Target, a DUF3703 domain-containing protein from Massilia: MHPKLKRAYRAEMMAARRSYRKREDGSAMRHLEIAHVMAQQYVAPHVATHYWMLKIGLRRRSPLQVWGQLLRIVLGAIGSAVGTVPVGNTGGTNISMFRRLPVDPAIQRLLEK

Starting antibody Fv, heavy (HC) and light (LC) chains, each numbered sequentially: VH: QVQLVQSGAEVKKPGSSVKVSCKASGGSLSFSRVSWVRQAPGQGLEWMGWIIPTYDSTNYAQKFQGRVIITADESSNTAYMELNSLKSEDTAVYYCAKSNYFPGIRPDPGRIDGFQIWGQGTMVTVSS VL: DIVLTQTPLSLPVSLGDQASISCRSSQSLLHSNGNTYLHWYLQKPGQSPKLLIYKVSNRASGVPDRFSGSGSGTDFTLKISRVEAEDLGVYFCSQEGPDLPITFGAGTKLELK

Nothing was measured experimentally; all structures and binding outcomes were computed.

## Mutant 1

The HC substitutions were Y to V at position 55, Y to K at 101, G to D at 104 and R to N at 106. HC Y55 had lain against target A8, M38, A106 and L110 and hydrogen-bonded to E12. HC Y101 and G104 had hydrogen-bonded to target D104, and HC R106 had touched target L101 and P102.

Predicted binding was far weaker, and the starting design remained the template. No reliable pose emerged, but valine cannot supply tyrosine's hydrogen bond, and the new aspartate may have repelled target D104.

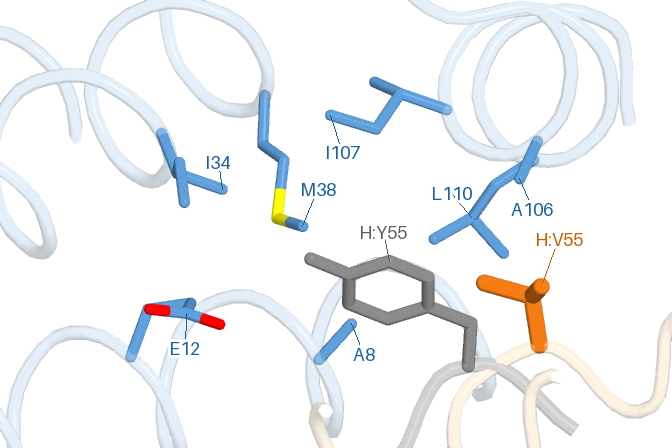
HC Y (gray) to V (orange) at position 55, with target residues including E12, M38 and L110 (blue). These views use one predicted model apiece and draw its polar contacts as dashes; some don't hold up in repeat predictions, and the text doesn't count them.

## Mutant 2

HC F102, which rested on target R30, became L, and HC D108, which formed a salt bridge with that arginine, became Y. The ranking was essentially unchanged, and the template was kept. The leucine only grazed target R30, while the tyrosine lay against R30 and E33, perhaps offsetting the lost charge pair.

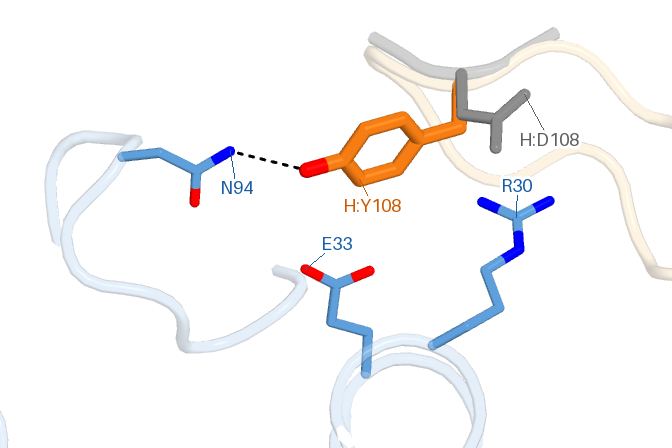
HC D to Y at position 108, with target R30, E33 and N94.

## Mutant 3

This mutant combined HC Y to F at position 55, D to G at 56, P to F at 103 and R to V at 106. HC D56 had formed a salt bridge with target K4, and HC P103 had sat against target I34, D104 and I107.

The calculation strongly disfavored it, leaving the pose uncertain. Losing the polar links to target E12 and K4, or crowding the proline's site, could have been responsible.

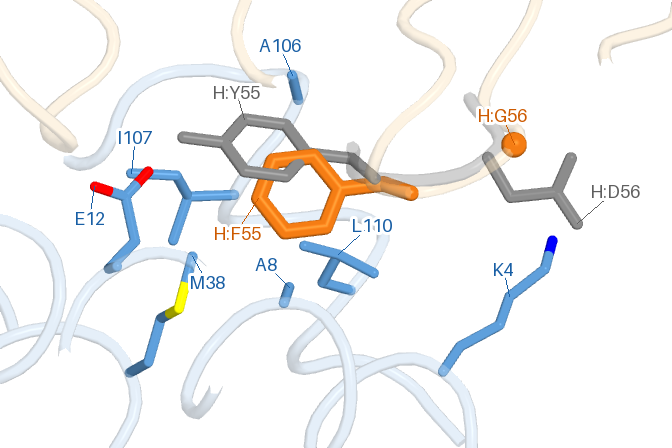
HC Y to F at position 55 and D to G at 56, overlaid on the template pose with target K4, E12 and M38.

## Mutant 4

The HC received F to L at position 31, Y to N at 55, S to L at 57 and T to Y at 58. HC F31 had contacted target A11, E12, A15 and H31; HC S57 had brushed target R109, and HC T58 had no stable partner.

It ranked far lower and could not be placed reliably. Removing two aromatic rings plausibly loosened the fit against the target's helices.

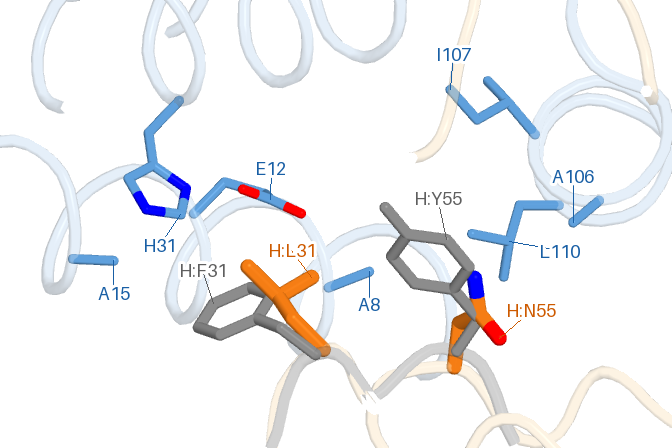
HC F to L at position 31 and Y to N at 55, overlaid on the template pose with target E12, H31 and L110.

## Mutant 5

HC F to Y at position 31 and P to G at 103 altered residues facing target A15 and I34, respectively. Predicted binding was much weaker, with no dependable pose. The added hydroxyl may have suited a partly nonpolar site poorly, or glycine may have made CDR-H3 too flexible.

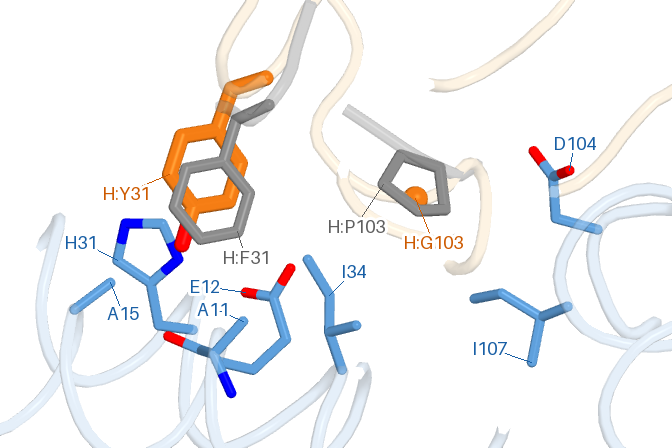
HC F to Y at position 31 and P to G at 103, with target A15, H31, I34 and I107.

## Mutant 6

HC D to E at position 56 and Y to F at 101 changed the polar partners of target K4 and D104. The calculation showed no real preference, and neither was retained.

The pose shifted: HC E56 only skimmed target R7, and HC F101 kept contact with target A106 without the hydrogen bond. HC D108 also lost its salt bridge, but new contacts, including HC W50 against target R109, may have compensated.

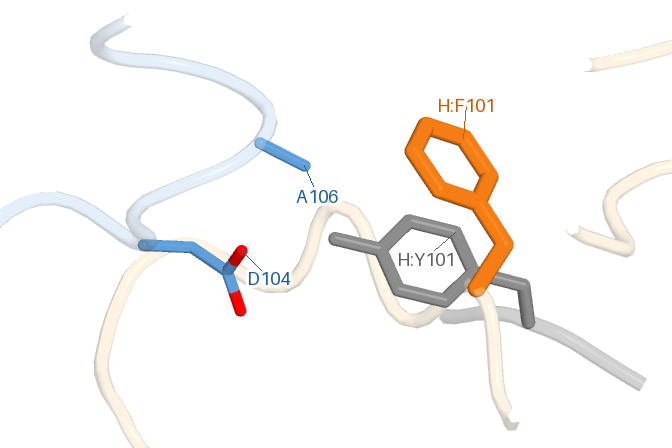
HC Y to F at position 101, with target D104 and A106.

## Mutant 7

HC Y to T at position 55 and D to L at 108 replaced partners of target E12 and R30. The pair was heavily disfavored, and its pose was unresolved. Since mutant 2 had tolerated losing HC D108, the missing tyrosine was the likelier cause.

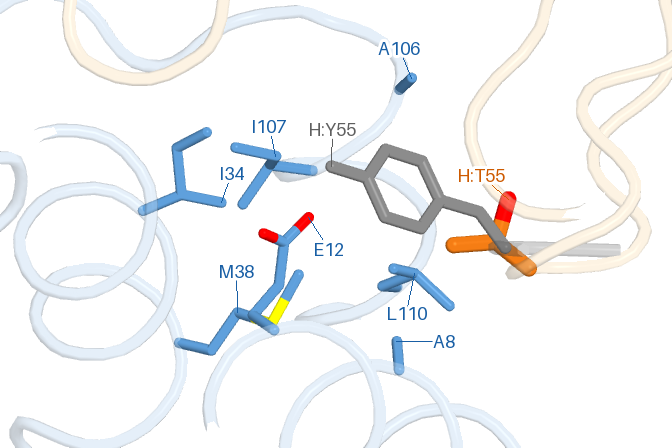
HC Y to T at position 55, overlaid on the template pose with target E12, M38 and L110.

## Mutant 8

HC F to Y at position 31, beside target A15, recurred with P to I at 103, beside target I34. The mutant ranked far below the template and lacked a reliable pose. A larger hydrophobic residue thus did not rescue the combination in mutant 5, suggesting that the hydroxyl, the loss of proline's rigid ring, or both were costly.

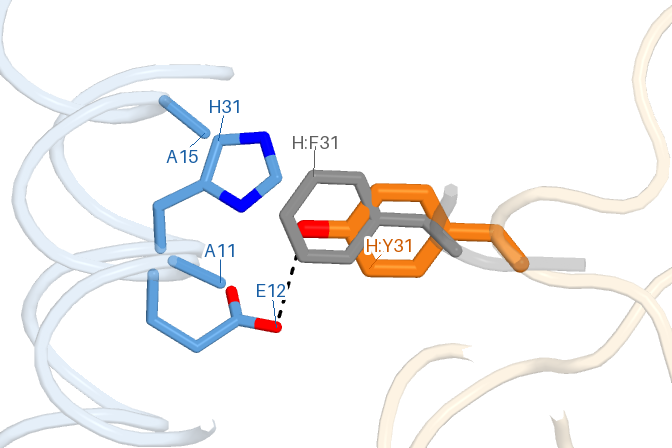
HC F to Y at position 31, with target A11, E12, A15 and H31.

## Mutant 9

The HC substitutions were I to T at position 52, D to A at 56, N to L at 59 and F to W at 102. HC I52 and N59 had grazed target A106 and R109, while HC D56 and F102 had engaged target K4 and R30.

Predicted binding was weaker. The tryptophan reached target I34 as well as R30, but this apparently did not offset losing the K4 salt bridge and both light contacts.

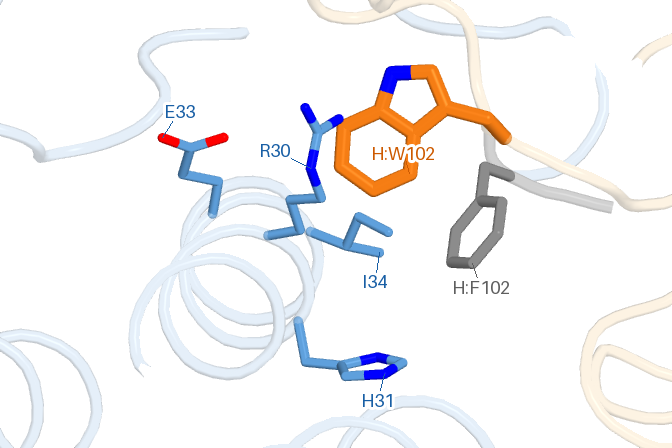
HC F to W at position 102, with target R30, H31, E33 and I34.

## Mutant 10

HC S to F at position 57 accompanied G to Q at 104. The serine had scarcely reached target R109, and the glycine had made a backbone hydrogen bond to target D104. The calculation favored this mutant, which became the template.

HC F57 lay across target P105, A106 and R109, and HC Q104 preserved the backbone bond. The ring's broader surface probably helped, although it was not tested alone.

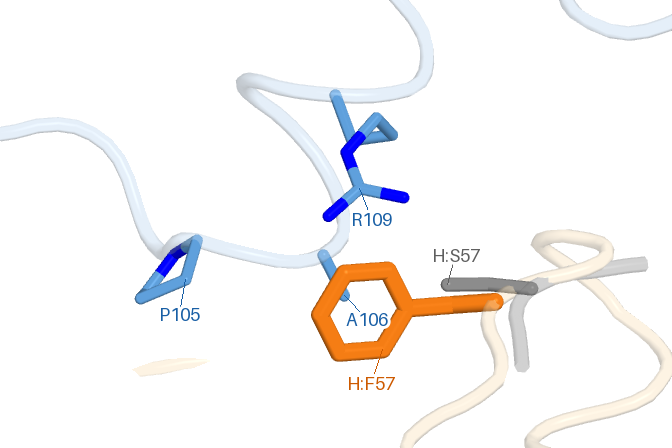
HC S to F at position 57, with target P105, A106 and R109.

## Mutant 11

HC Y to R at position 55 and D to G at 56 replaced the residues bonded to target E12 and K4. Predicted binding fell far below the new template's, and no pose was trustworthy. Although arginine could in principle pair with target E12, it probably made a poor substitute for a ring beside M38 and L110.

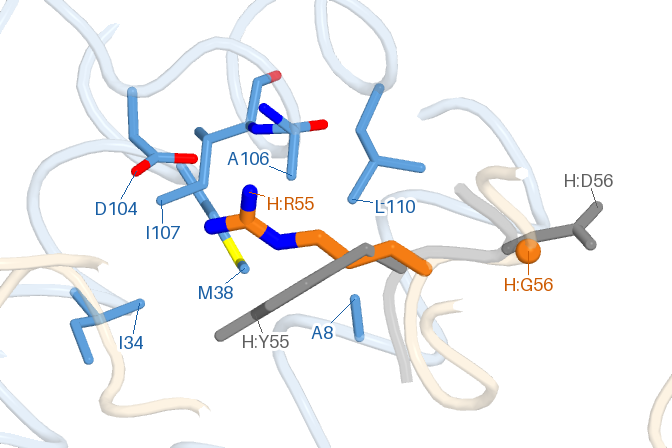
HC Y to R at position 55 and D to G at 56, overlaid on the template pose with target A8, M38 and L110.

## Mutant 12

HC F to D at position 57 removed the ring lying on target P105, A106 and R109, while P to F at 107 replaced a residue without lasting contacts. This mutant ranked higher, and both substitutions were carried forward.

HC D57 formed a salt bridge with target R109 and still touched A106, while HC F107 reached target loop residues R99 and L101. Charge pairing, added hydrophobic contact or both could explain the gain.

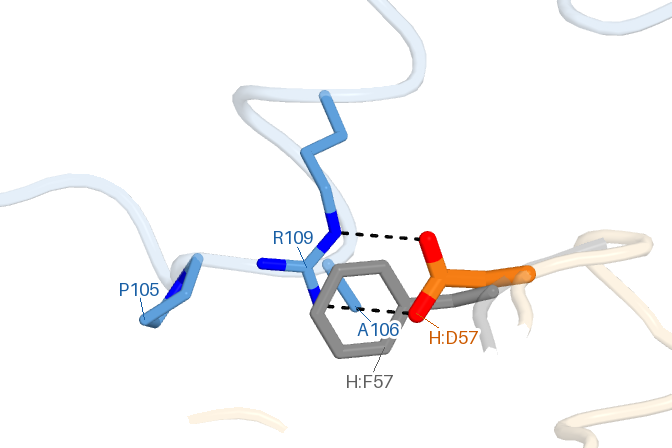
HC F to D at position 57, with target P105, A106 and R109.

## Mutant 13

HC L to F at position 29, which had no stable contact, was paired with Q to G at 104, which bonded to target D104. Predicted binding barely moved, so the template stood. HC F29 found no partner, and glycine kept the backbone bond, suggesting that the glutamine side chain contributed little.

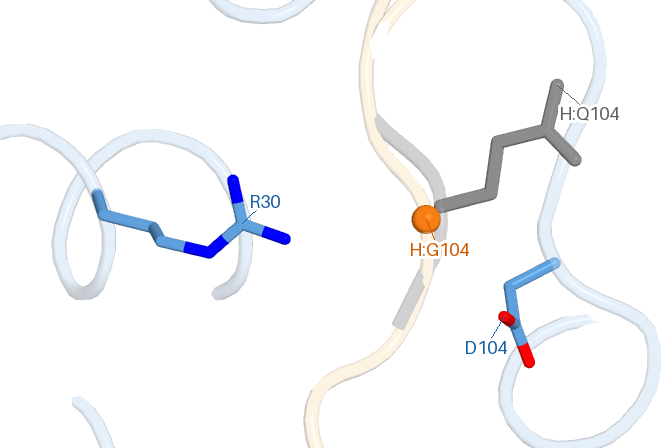
HC Q to G at position 104, with target R30 and D104.

## Mutant 14

The HC substitutions were Y to S at position 55 and R to K at 106. In this template the tyrosine also touched target I107, and the arginine paired with target E33 and contacted T90 and L101.

The calculation strongly disfavored the mutant and gave no dependable pose. Because lysine preserved the charge, losing the large aromatic side chain seemed the likelier cause.

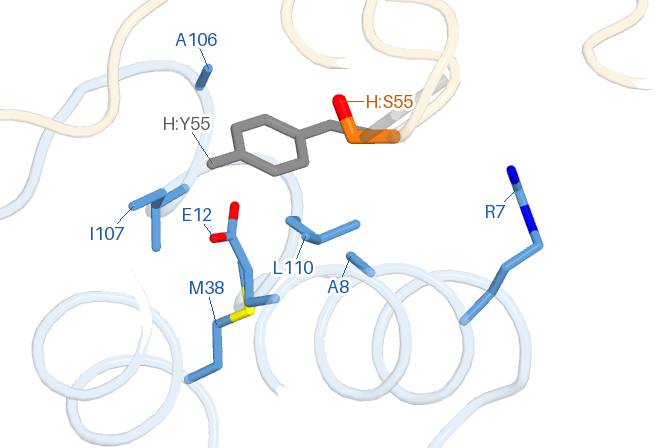
HC Y to S at position 55, overlaid on the template pose with target E12, M38 and I107.

## Mutant 15

HC Y101, hydrogen-bonded to target D104, became F, and HC F107, against target R99 and L101, became W. The mutant ranked about level and was not adopted. HC F101 traded its bond for contact with target A106, and HC W107 additionally reached target P102. Both sites appeared to accept alternative aromatic rings.

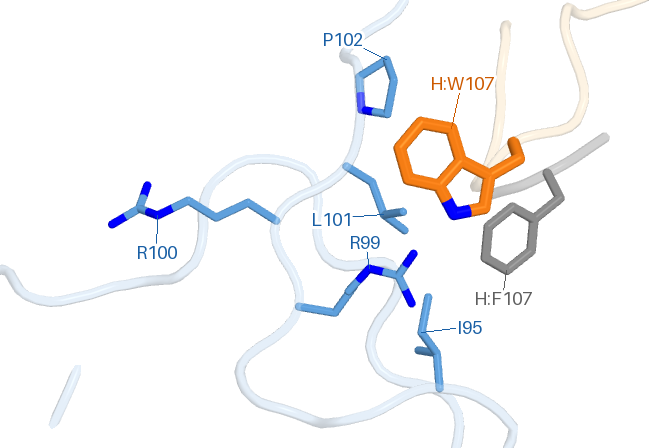
HC F to W at position 107, with target R99, L101 and P102.

## Mutant 16

HC L to F at position 29 and Q to G at 104 were joined by I to L at 52 and I to V at 112. HC I52 had brushed target A106, and HC I112 had no stable partner. Predicted binding was stronger, and all were kept.

The substituted residues gained no contacts, but HC D56 acquired a salt bridge and backbone hydrogen bond to target K113. Given mutant 13, the isoleucine replacements, alone or with the others, may have adjusted the loops indirectly.

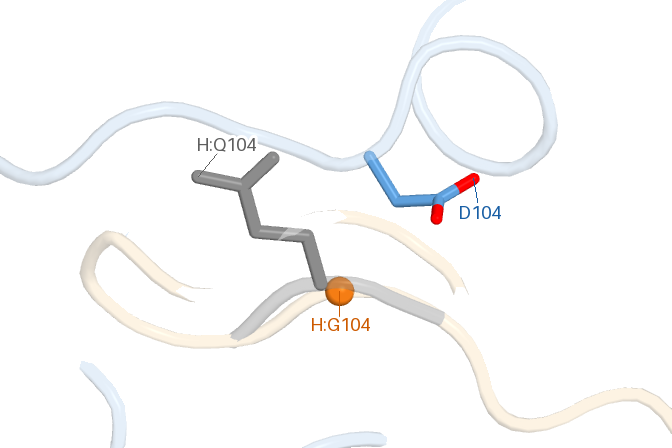
HC Q to G at position 104, with target D104.

## Final design

Mutant 16 ranked highest, far above the start. It carried HC L to F at position 29, I to L at 52, S to D at 57, P to F at 107 and I to V at 112, with the LC unchanged.

Final sequence: VH: QVQLVQSGAEVKKPGSSVKVSCKASGGSFSFSRVSWVRQAPGQGLEWMGWILPTYDDTNYAQKFQGRVIITADESSNTAYMELNSLKSEDTAVYYCAKSNYFPGIRFDPGRVDGFQIWGQGTMVTVSS VL: DIVLTQTPLSLPVSLGDQASISCRSSQSLLHSNGNTYLHWYLQKPGQSPKLLIYKVSNRASGVPDRFSGSGSGTDFTLKISRVEAEDLGVYFCSQEGPDLPITFGAGTKLELK

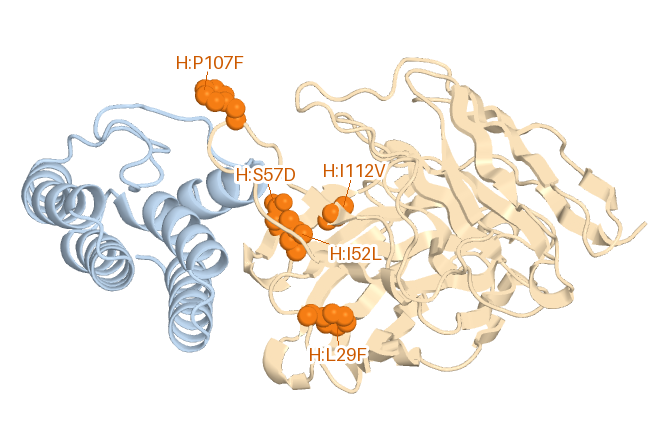
The final complex, with the target pale blue, the binder pale orange and side chains differing from the start as orange spheres.

## What the predictions favored

The predictions favored a hydrophobic core against the target's helices: HC F31 near target A15 and H31, HC P103 against target I34 and I107, and HC Y55 on target M38 and L110 with a hydrogen bond to E12. Around it, acidic HC D56 paired with target K4 and K113, HC D57 with target R109, and basic HC R106 with target E33. An aromatic ring at HC 107 suited the target loop around L101. HC 101 accepted Y or F, and HC 104 kept its backbone bond as G or Q.

The changes to avoid were replacements of HC Y55, F31 or P103. Every mutant containing one had far weaker predicted binding, although none was tested singly.